Side-chain replacements in a minibinder against a nuclear receptor domain

The binder covers a largely helical surface on an NR LBD domain-containing protein from Strongyloidea. Hydrophobic and aromatic side chains form one part of this surface, and polar and acidic groups near the target's N-terminus form another. The binder has 82 residues and meets the target mainly through its first two helices.

Target sequence: MTSEHVVNLLEKEYQAIQMFVSSMPHIDEISENDIPKLLSRTVFAIMAVRHCYRMAETELVFECGSRVPLTGLPPPFVAFFRRVVEKAPAFKTVVDWEPQSYCALQAMQFFSGNTDSNLLDLHSKAAADHVQSKIVNALKDHCSTAQPNKLARIVEQVGI

Starting binder sequence: SPNEDFKEMLKELVLEIKEFYKKAKKGNKKEKKEMKRLMKKIIKLLKKTGFTGDPYKFLSKLLKEEAGIDLSPEEIEKIVKN

Modelled complex:
Amino acid sequence: MTSEHVVNLLEKEYQAIQMFVSSMPHIDEISENDIPKLLSRTVFAIMAVRHCYRMAETELVFECGSRVPLTGLPPPFVAFFRRVVEKAPAFKTVVDWEPQSYCALQAMQFFSGNTDSNLLDLHSKAAADHVQSKIVNALKDHCSTAQPNKLARIVEQVGI
Amino acid sequence: SPNEDFKEMLKELVLEIKEFYKKAKKGNKKEKKEMKRLMKKIIKLLKKTGFTGDPYKFLSKLLKEEAGIDLSPEEIEKIVKN
């Protein structure tokens, strides 16, 4: 597999993430000019969540369905995807992988791009902060009472 | 951070371009073509993601810093546009 081929796969993943973001609840509260700014800061964090979700074994599964072991990747991509492969087992243990959790984790990554006071206008910044709080509360409600620190472990995993 | 991971990925891609460049300078037309295709894909990805405001200037700087390749932004633009 060539580096050109992997760059094409990343482009397809980016397009899928754009579609996901455009369909998120409350996305209309963010100005259209600010959505690309948030996405450009967070797309690779969102890709990491999506790859953790899709991995069934130690192989990466790209959006198009291509299955690639780490040994099949060209050198430029190995470090990033090794981190994904190494974190996925622990991440899968903590996350129940129901659709709500998967969608919430991606959305949480997207809105976490709201870290620079000058990146977004004041309305978009306030809206992004508010939506992020809603996502955290929804995850808290979703998490089992038998694992009271589950949310903190999920947040720690996605914050890398 | 994810942006730092992407920047490191770009540095490694530039090192791969360096190897194509060395062979292209020896007259290898296949490696020259592969270099052009990879540069074109990197520029497209940089434009699409909005990672930088000036993809040609960014790649020109990265080629100089990581690979010791002196290509101006204008020369890169010519290469990727054929």

All structures and outcomes here are computed predictions, not laboratory measurements. Each trial modifies the best design so far and is compared with it.

Trial 1. With E16K, the binder is expected to bind much less tightly. In the starting design, E16 on helix 1 hydrogen-bonds to target S3. Lysine reverses the charge and cannot accept a hydrogen bond, which may explain why the variant has no reliable modelled position on the target. The starting design stays.

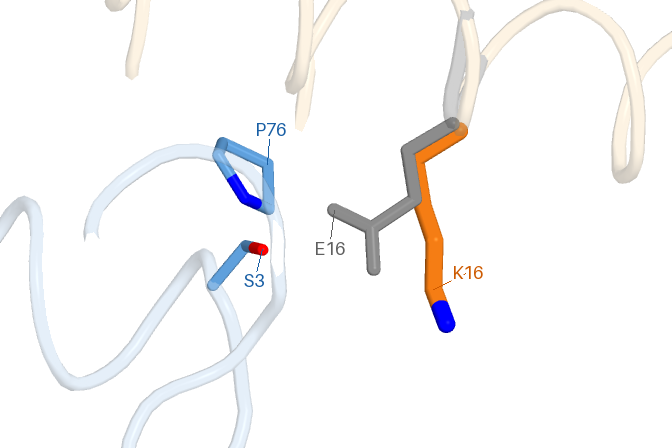
E16K overlaid on the earlier design's pose near target S3 and P76, with the old side chain gray, the new one orange and target residues blue. Dashes in these pictures mark polar contacts in a single prediction; some don't hold up in repeat predictions, and the text doesn't count them.

Trial 2. E16D greatly weakens predicted binding. Aspartate keeps the negative charge but is one methylene shorter, and again the binder cannot be placed with confidence. Charge alone therefore seems insufficient: the carboxylate probably needs the reach of glutamate to meet target S3. E16 is retained.

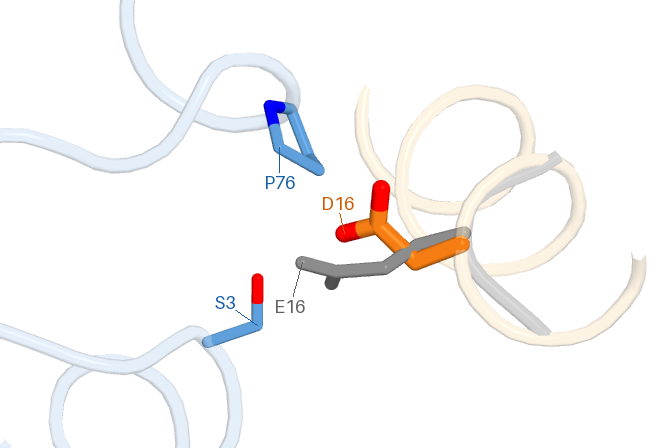
E16D overlaid on the earlier design's pose, with target S3 and P76.

Trial 3. The pair F6L and K48Y falls far below the starting design in predicted binding. Binder F6, on helix 1, lies against target F44. Binder K48, on helix 2, forms a salt bridge with target E11, rests on target Y14 and makes a backbone hydrogen bond with it. The replacements remove an aromatic ring and a positive charge, and no dependable pose emerges. Either loss could be responsible, and neither replacement is kept.

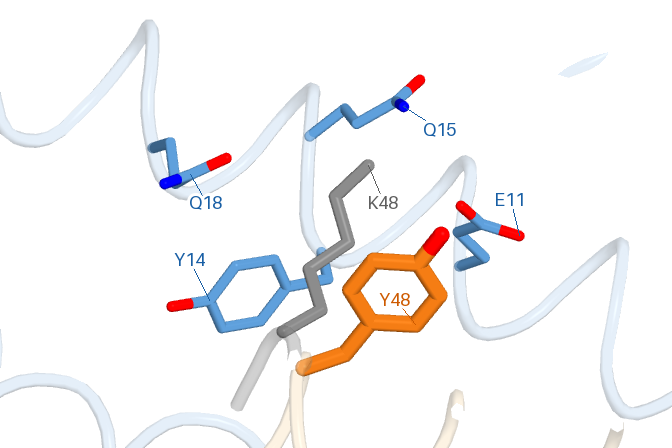
K48Y overlaid on the earlier design's pose, with target E11, Y14, Q15 and Q18.

Trial 4. For K41A, the predicted verdict is a greatly improved binder. The lysine on helix 2 contacts target E4, V7 and N8, with a hydrogen bond to N8. Alanine touches only V7, but binder L45, a turn further along, now reaches target L10 and E11. A plausible inference is that the small methyl group lets the helix settle closer, which outweighs the lost hydrogen bond. This variant becomes the best design so far.

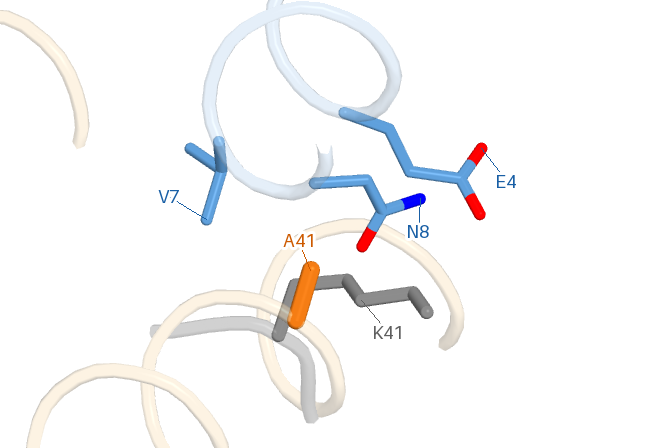
K41A, with target E4, V7 and N8.

Trial 5. With P2W and T49I, the binder is expected to bind more tightly. At the start of helix 1, proline touches target F44 and A45, while the broad tryptophan ring also reaches A48, F80, R83, V84 and K87. On helix 2, isoleucine keeps threonine's contact with target Y14 and adds F44. Binder L13 gains target V7 and binder F51 gains S40, although binder L45 loses L10. Greater burial of hydrophobic surface may explain the gain, but the trial cannot divide the credit. Both replacements are carried forward.

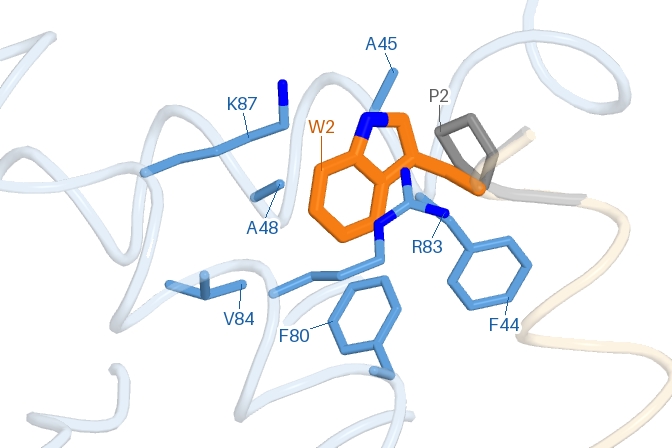
P2W, with target F44, A45, A48, F80, R83, V84 and K87.

Trial 6. Together, E16D and I42A sharply weaken predicted binding. Aspartate only grazes target S3 and P76, and the hydrogen bond to S3 disappears. Binder I42 on helix 2 just brushes target V7, and alanine makes no lasting contact. Other contacts shift, including loss of the hydrogen bond from binder N3 to the backbone of target R41. The result agrees with trial 2, though I42A may contribute. Both are discarded.

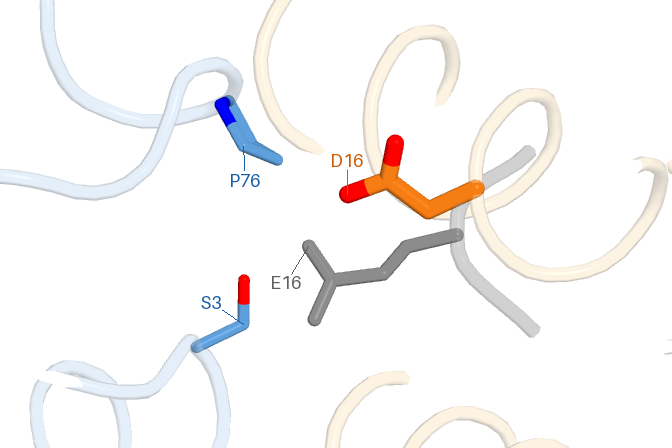
E16D, with target S3 and P76.

Trial 7. The combination of N3S and L13Y ranks far below the best design so far in predicted binding. On helix 1, N3 hydrogen-bonds to the backbone of target R41, and L13 nestles against target V7, P76 and F77. Serine may be too short for the first role and tyrosine too bulky for the second. The variant's placement is too uncertain to test either idea, and it is set aside.

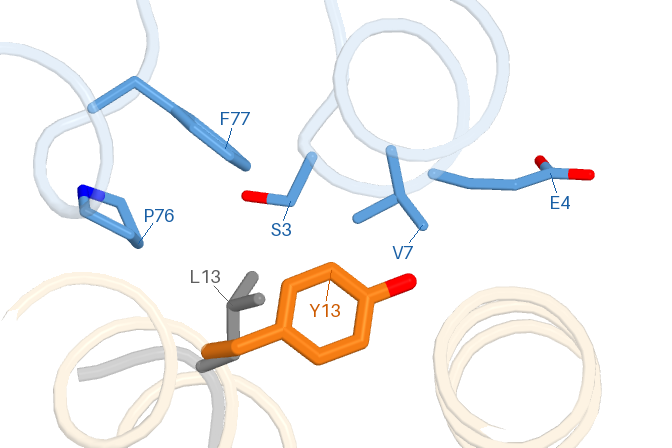
L13Y overlaid on the earlier design's pose, with target S3, E4, V7, P76 and F77.

Trial 8. For M9L with L13R, the prediction is a severely impaired binder. The flexible M9 on helix 1 fits against target L10, F77 and F80, beside the patch covered by binder L13. Leucine at 9 is shorter and branched, while arginine at 13 brings a charge onto nonpolar surface. Either could disrupt the fit, and no trustworthy pose results. M9 and L13 stay.

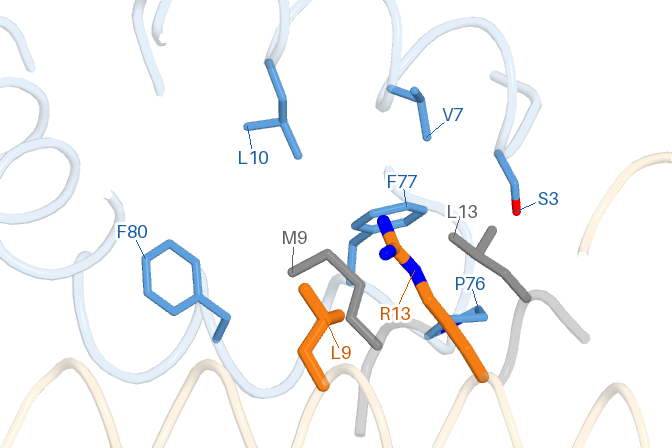
M9L and L13R, with target S3, V7, L10, P76, F77 and F80.

Trial 9. With W2E and R37N, the binder is expected to bind about as tightly as before. Of tryptophan's many contacts, glutamate keeps only target A45. On helix 2, asparagine touches target E4 as arginine does, and binder M9 trades target L10 for F44. The contacts do not explain why so much lost packing costs so little. Tryptophan appears dispensable in this combination, which cautions against crediting it alone for trial 5. The best design so far is unchanged.

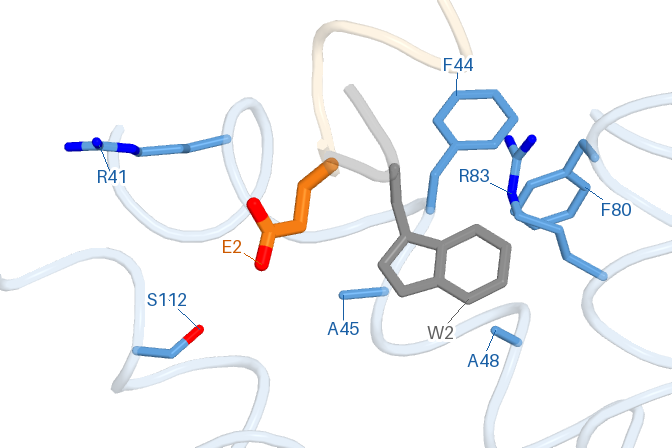
W2E, with target residues including F44, A45, A48, F80 and R83.

Trial 10. D5A and K44R together improve predicted binding. Alanine on helix 1 gives up a salt bridge with target R83 but still touches F80. Arginine on helix 2 keeps the salt bridge with target E11 and adds a hydrogen bond to N8, as suits its branched guanidinium group. Binder S1 and W2 gain hydrogen bonds involving backbone atoms, with target R83 and I160 respectively. Binder L45 regains target L10, while binder F51 loses its packing on S40. The new interactions may outweigh the losses, though neither replacement is tested alone. Both are carried forward.

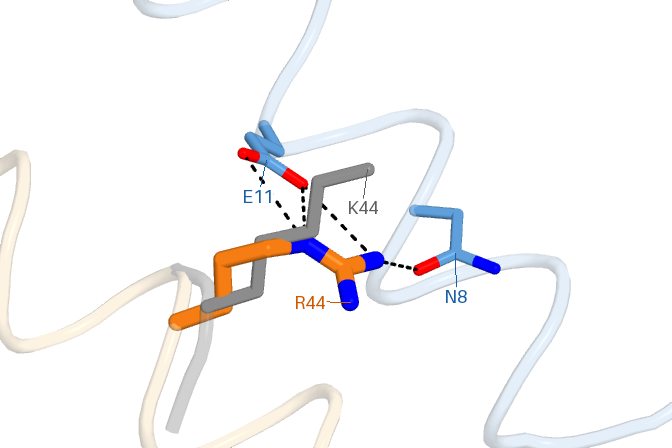
K44R, with target N8 and E11.

Trial 11. The pair R37N and I49V roughly matches the best design so far in predicted binding. Binder R37 now forms a salt bridge with target E4, which asparagine loses while staying in contact. Valine, like isoleucine, rests against target Y14 and F44, and binder N3 gains a hydrogen bond to the backbone of target S40. The smaller branched side chain seems adequate and the salt bridge optional. Neither replacement is adopted.

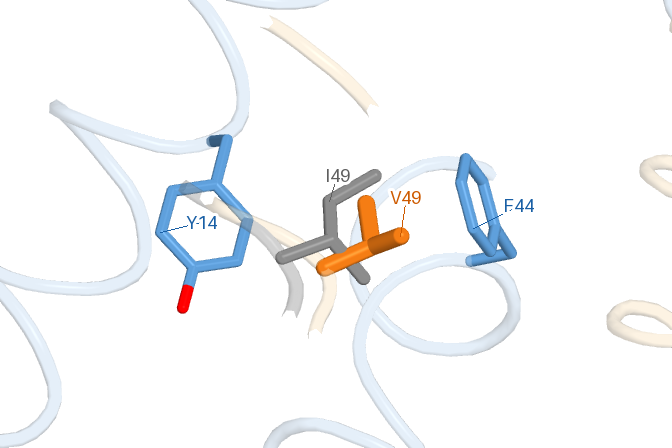
I49V, with target Y14 and F44.

Trial 12. For R37Y with F51N, the predicted verdict is an essentially equivalent binder. Tyrosine lies against target E4 without a salt bridge. Binder position 51, in a loop, only skims target S40 as either phenylalanine or asparagine. Both positions appear peripheral, and the design is left as it is.

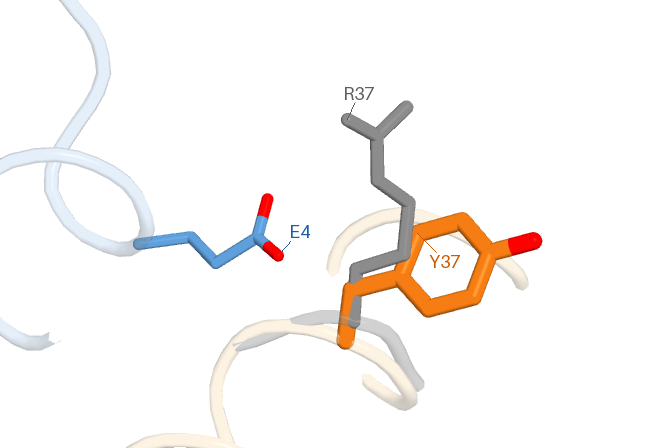
R37Y, with target E4.

Trial 13. With N3Q and L38R, the binder is expected to bind much less tightly. Glutamine keeps the hydrogen bond to the backbone of target R41 and adds another to that of S40. On helix 2, L38 rests against target S3, whereas arginine finds no stable contact. Binder M9 and L45 both lose target L10, and binder W2 loses K87. The helices may sit less snugly despite the extra hydrogen bond, but the cause is not isolated. Both replacements are dropped.

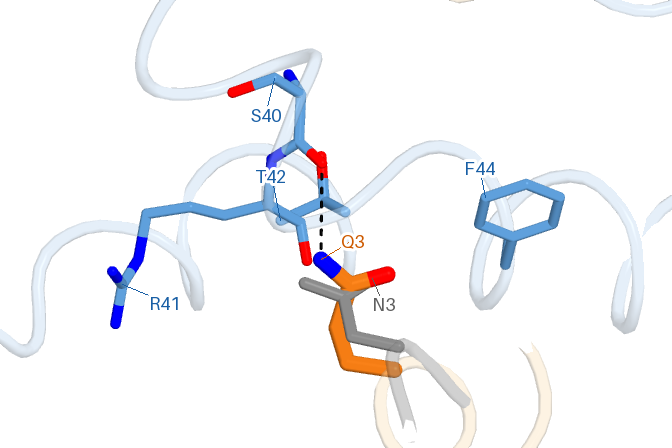
N3Q, with target S40, R41, T42 and F44.

Trial 14. E12L and L38Y together greatly weaken predicted binding. Leucine on helix 1 keeps glutamate's contact with target P76, and tyrosine touches target E4 as well as S3. Binder E16 gains target P76 and binder I49 gains V43, but binder M9 and L45 again lose L10, and L45 also loses E11. As in trial 13, a larger residue at 38 may prop the helices away from the target, although E12L could also be responsible. Neither is kept.

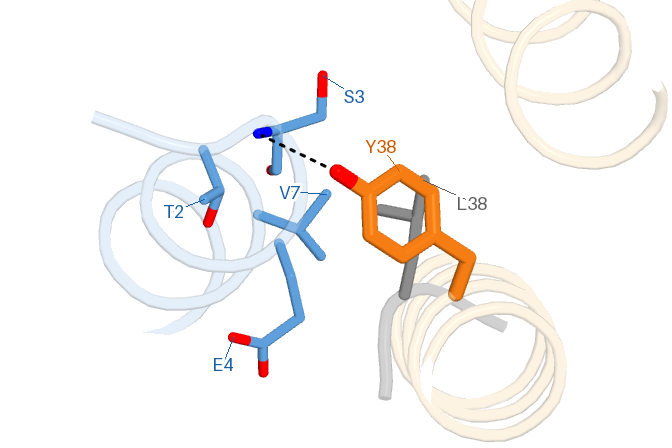
L38Y, with target T2, S3, E4 and V7.

Trial 15. The combination of E12Y and L13Y falls far short of the best design so far in predicted binding. Both original residues touch target P76, and L13 also meets V7 and F77. Neighbouring tyrosines may crowd this patch, and the variant has no well-defined pose. Every replacement of L13 accompanies a large drop, though always alongside another change. This variant is also discarded.

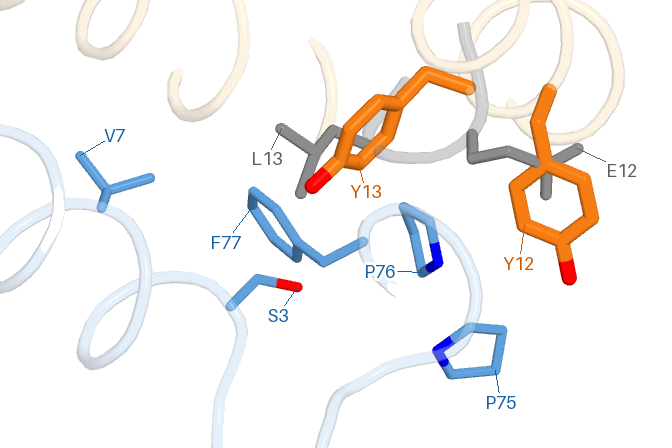
L13Y and E12Y overlaid on the earlier design's pose, with target S3, V7, P75, P76 and F77.

The best design overall comes from trial 10 and carries P2W, D5A, K41A, K44R and T49I. Its interface is modelled with confidence, and it is predicted to bind far better than the starting design.

Final binder sequence: SWNEAFKEMLKELVLEIKEFYKKAKKGNKKEKKEMKRLMKAIIRLLKKIGFTGDPYKFLSKLLKEEAGIDLSPEEIEKIVKN

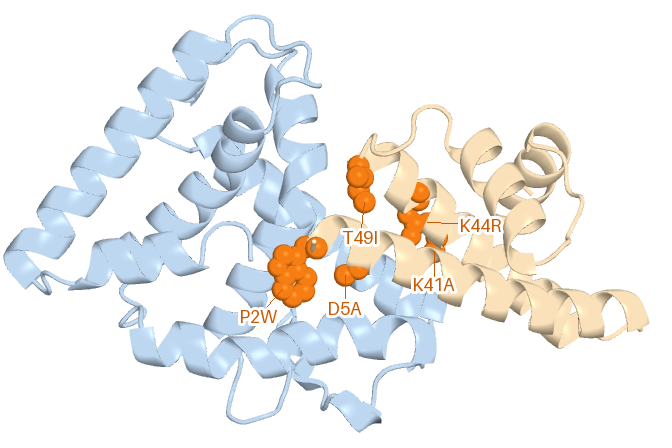
The whole final complex, with the target pale blue, the binder pale orange and side chains that differ from the start shown as orange spheres.

For this target, the predictions favor a hydrophobic core of well-fitted side chains. Binder F6, M9, L13 and L45 cover target V7, L10, F44, P76, F77 and F80, with isoleucine or valine at binder position 49 against target Y14 and F44. The clearest single gain comes from alanine in place of lysine at binder position 41, opposite target V7. Around this core, the predictions favor glutamate at 16 to reach target S3, and positive residues at 44 and 48 to pair with target E11, with arginine at 44 also reaching N8.

Binder positions 2, 37 and 51 appear tolerant, and the salt bridges from positions 5 and 37 seem expendable. The predictions argue most directly against shortening E16 or reversing its charge. They also disfavor tyrosine or arginine at 13 and 38, and support leaving N3 and E12 in place, although that evidence comes only from paired replacements.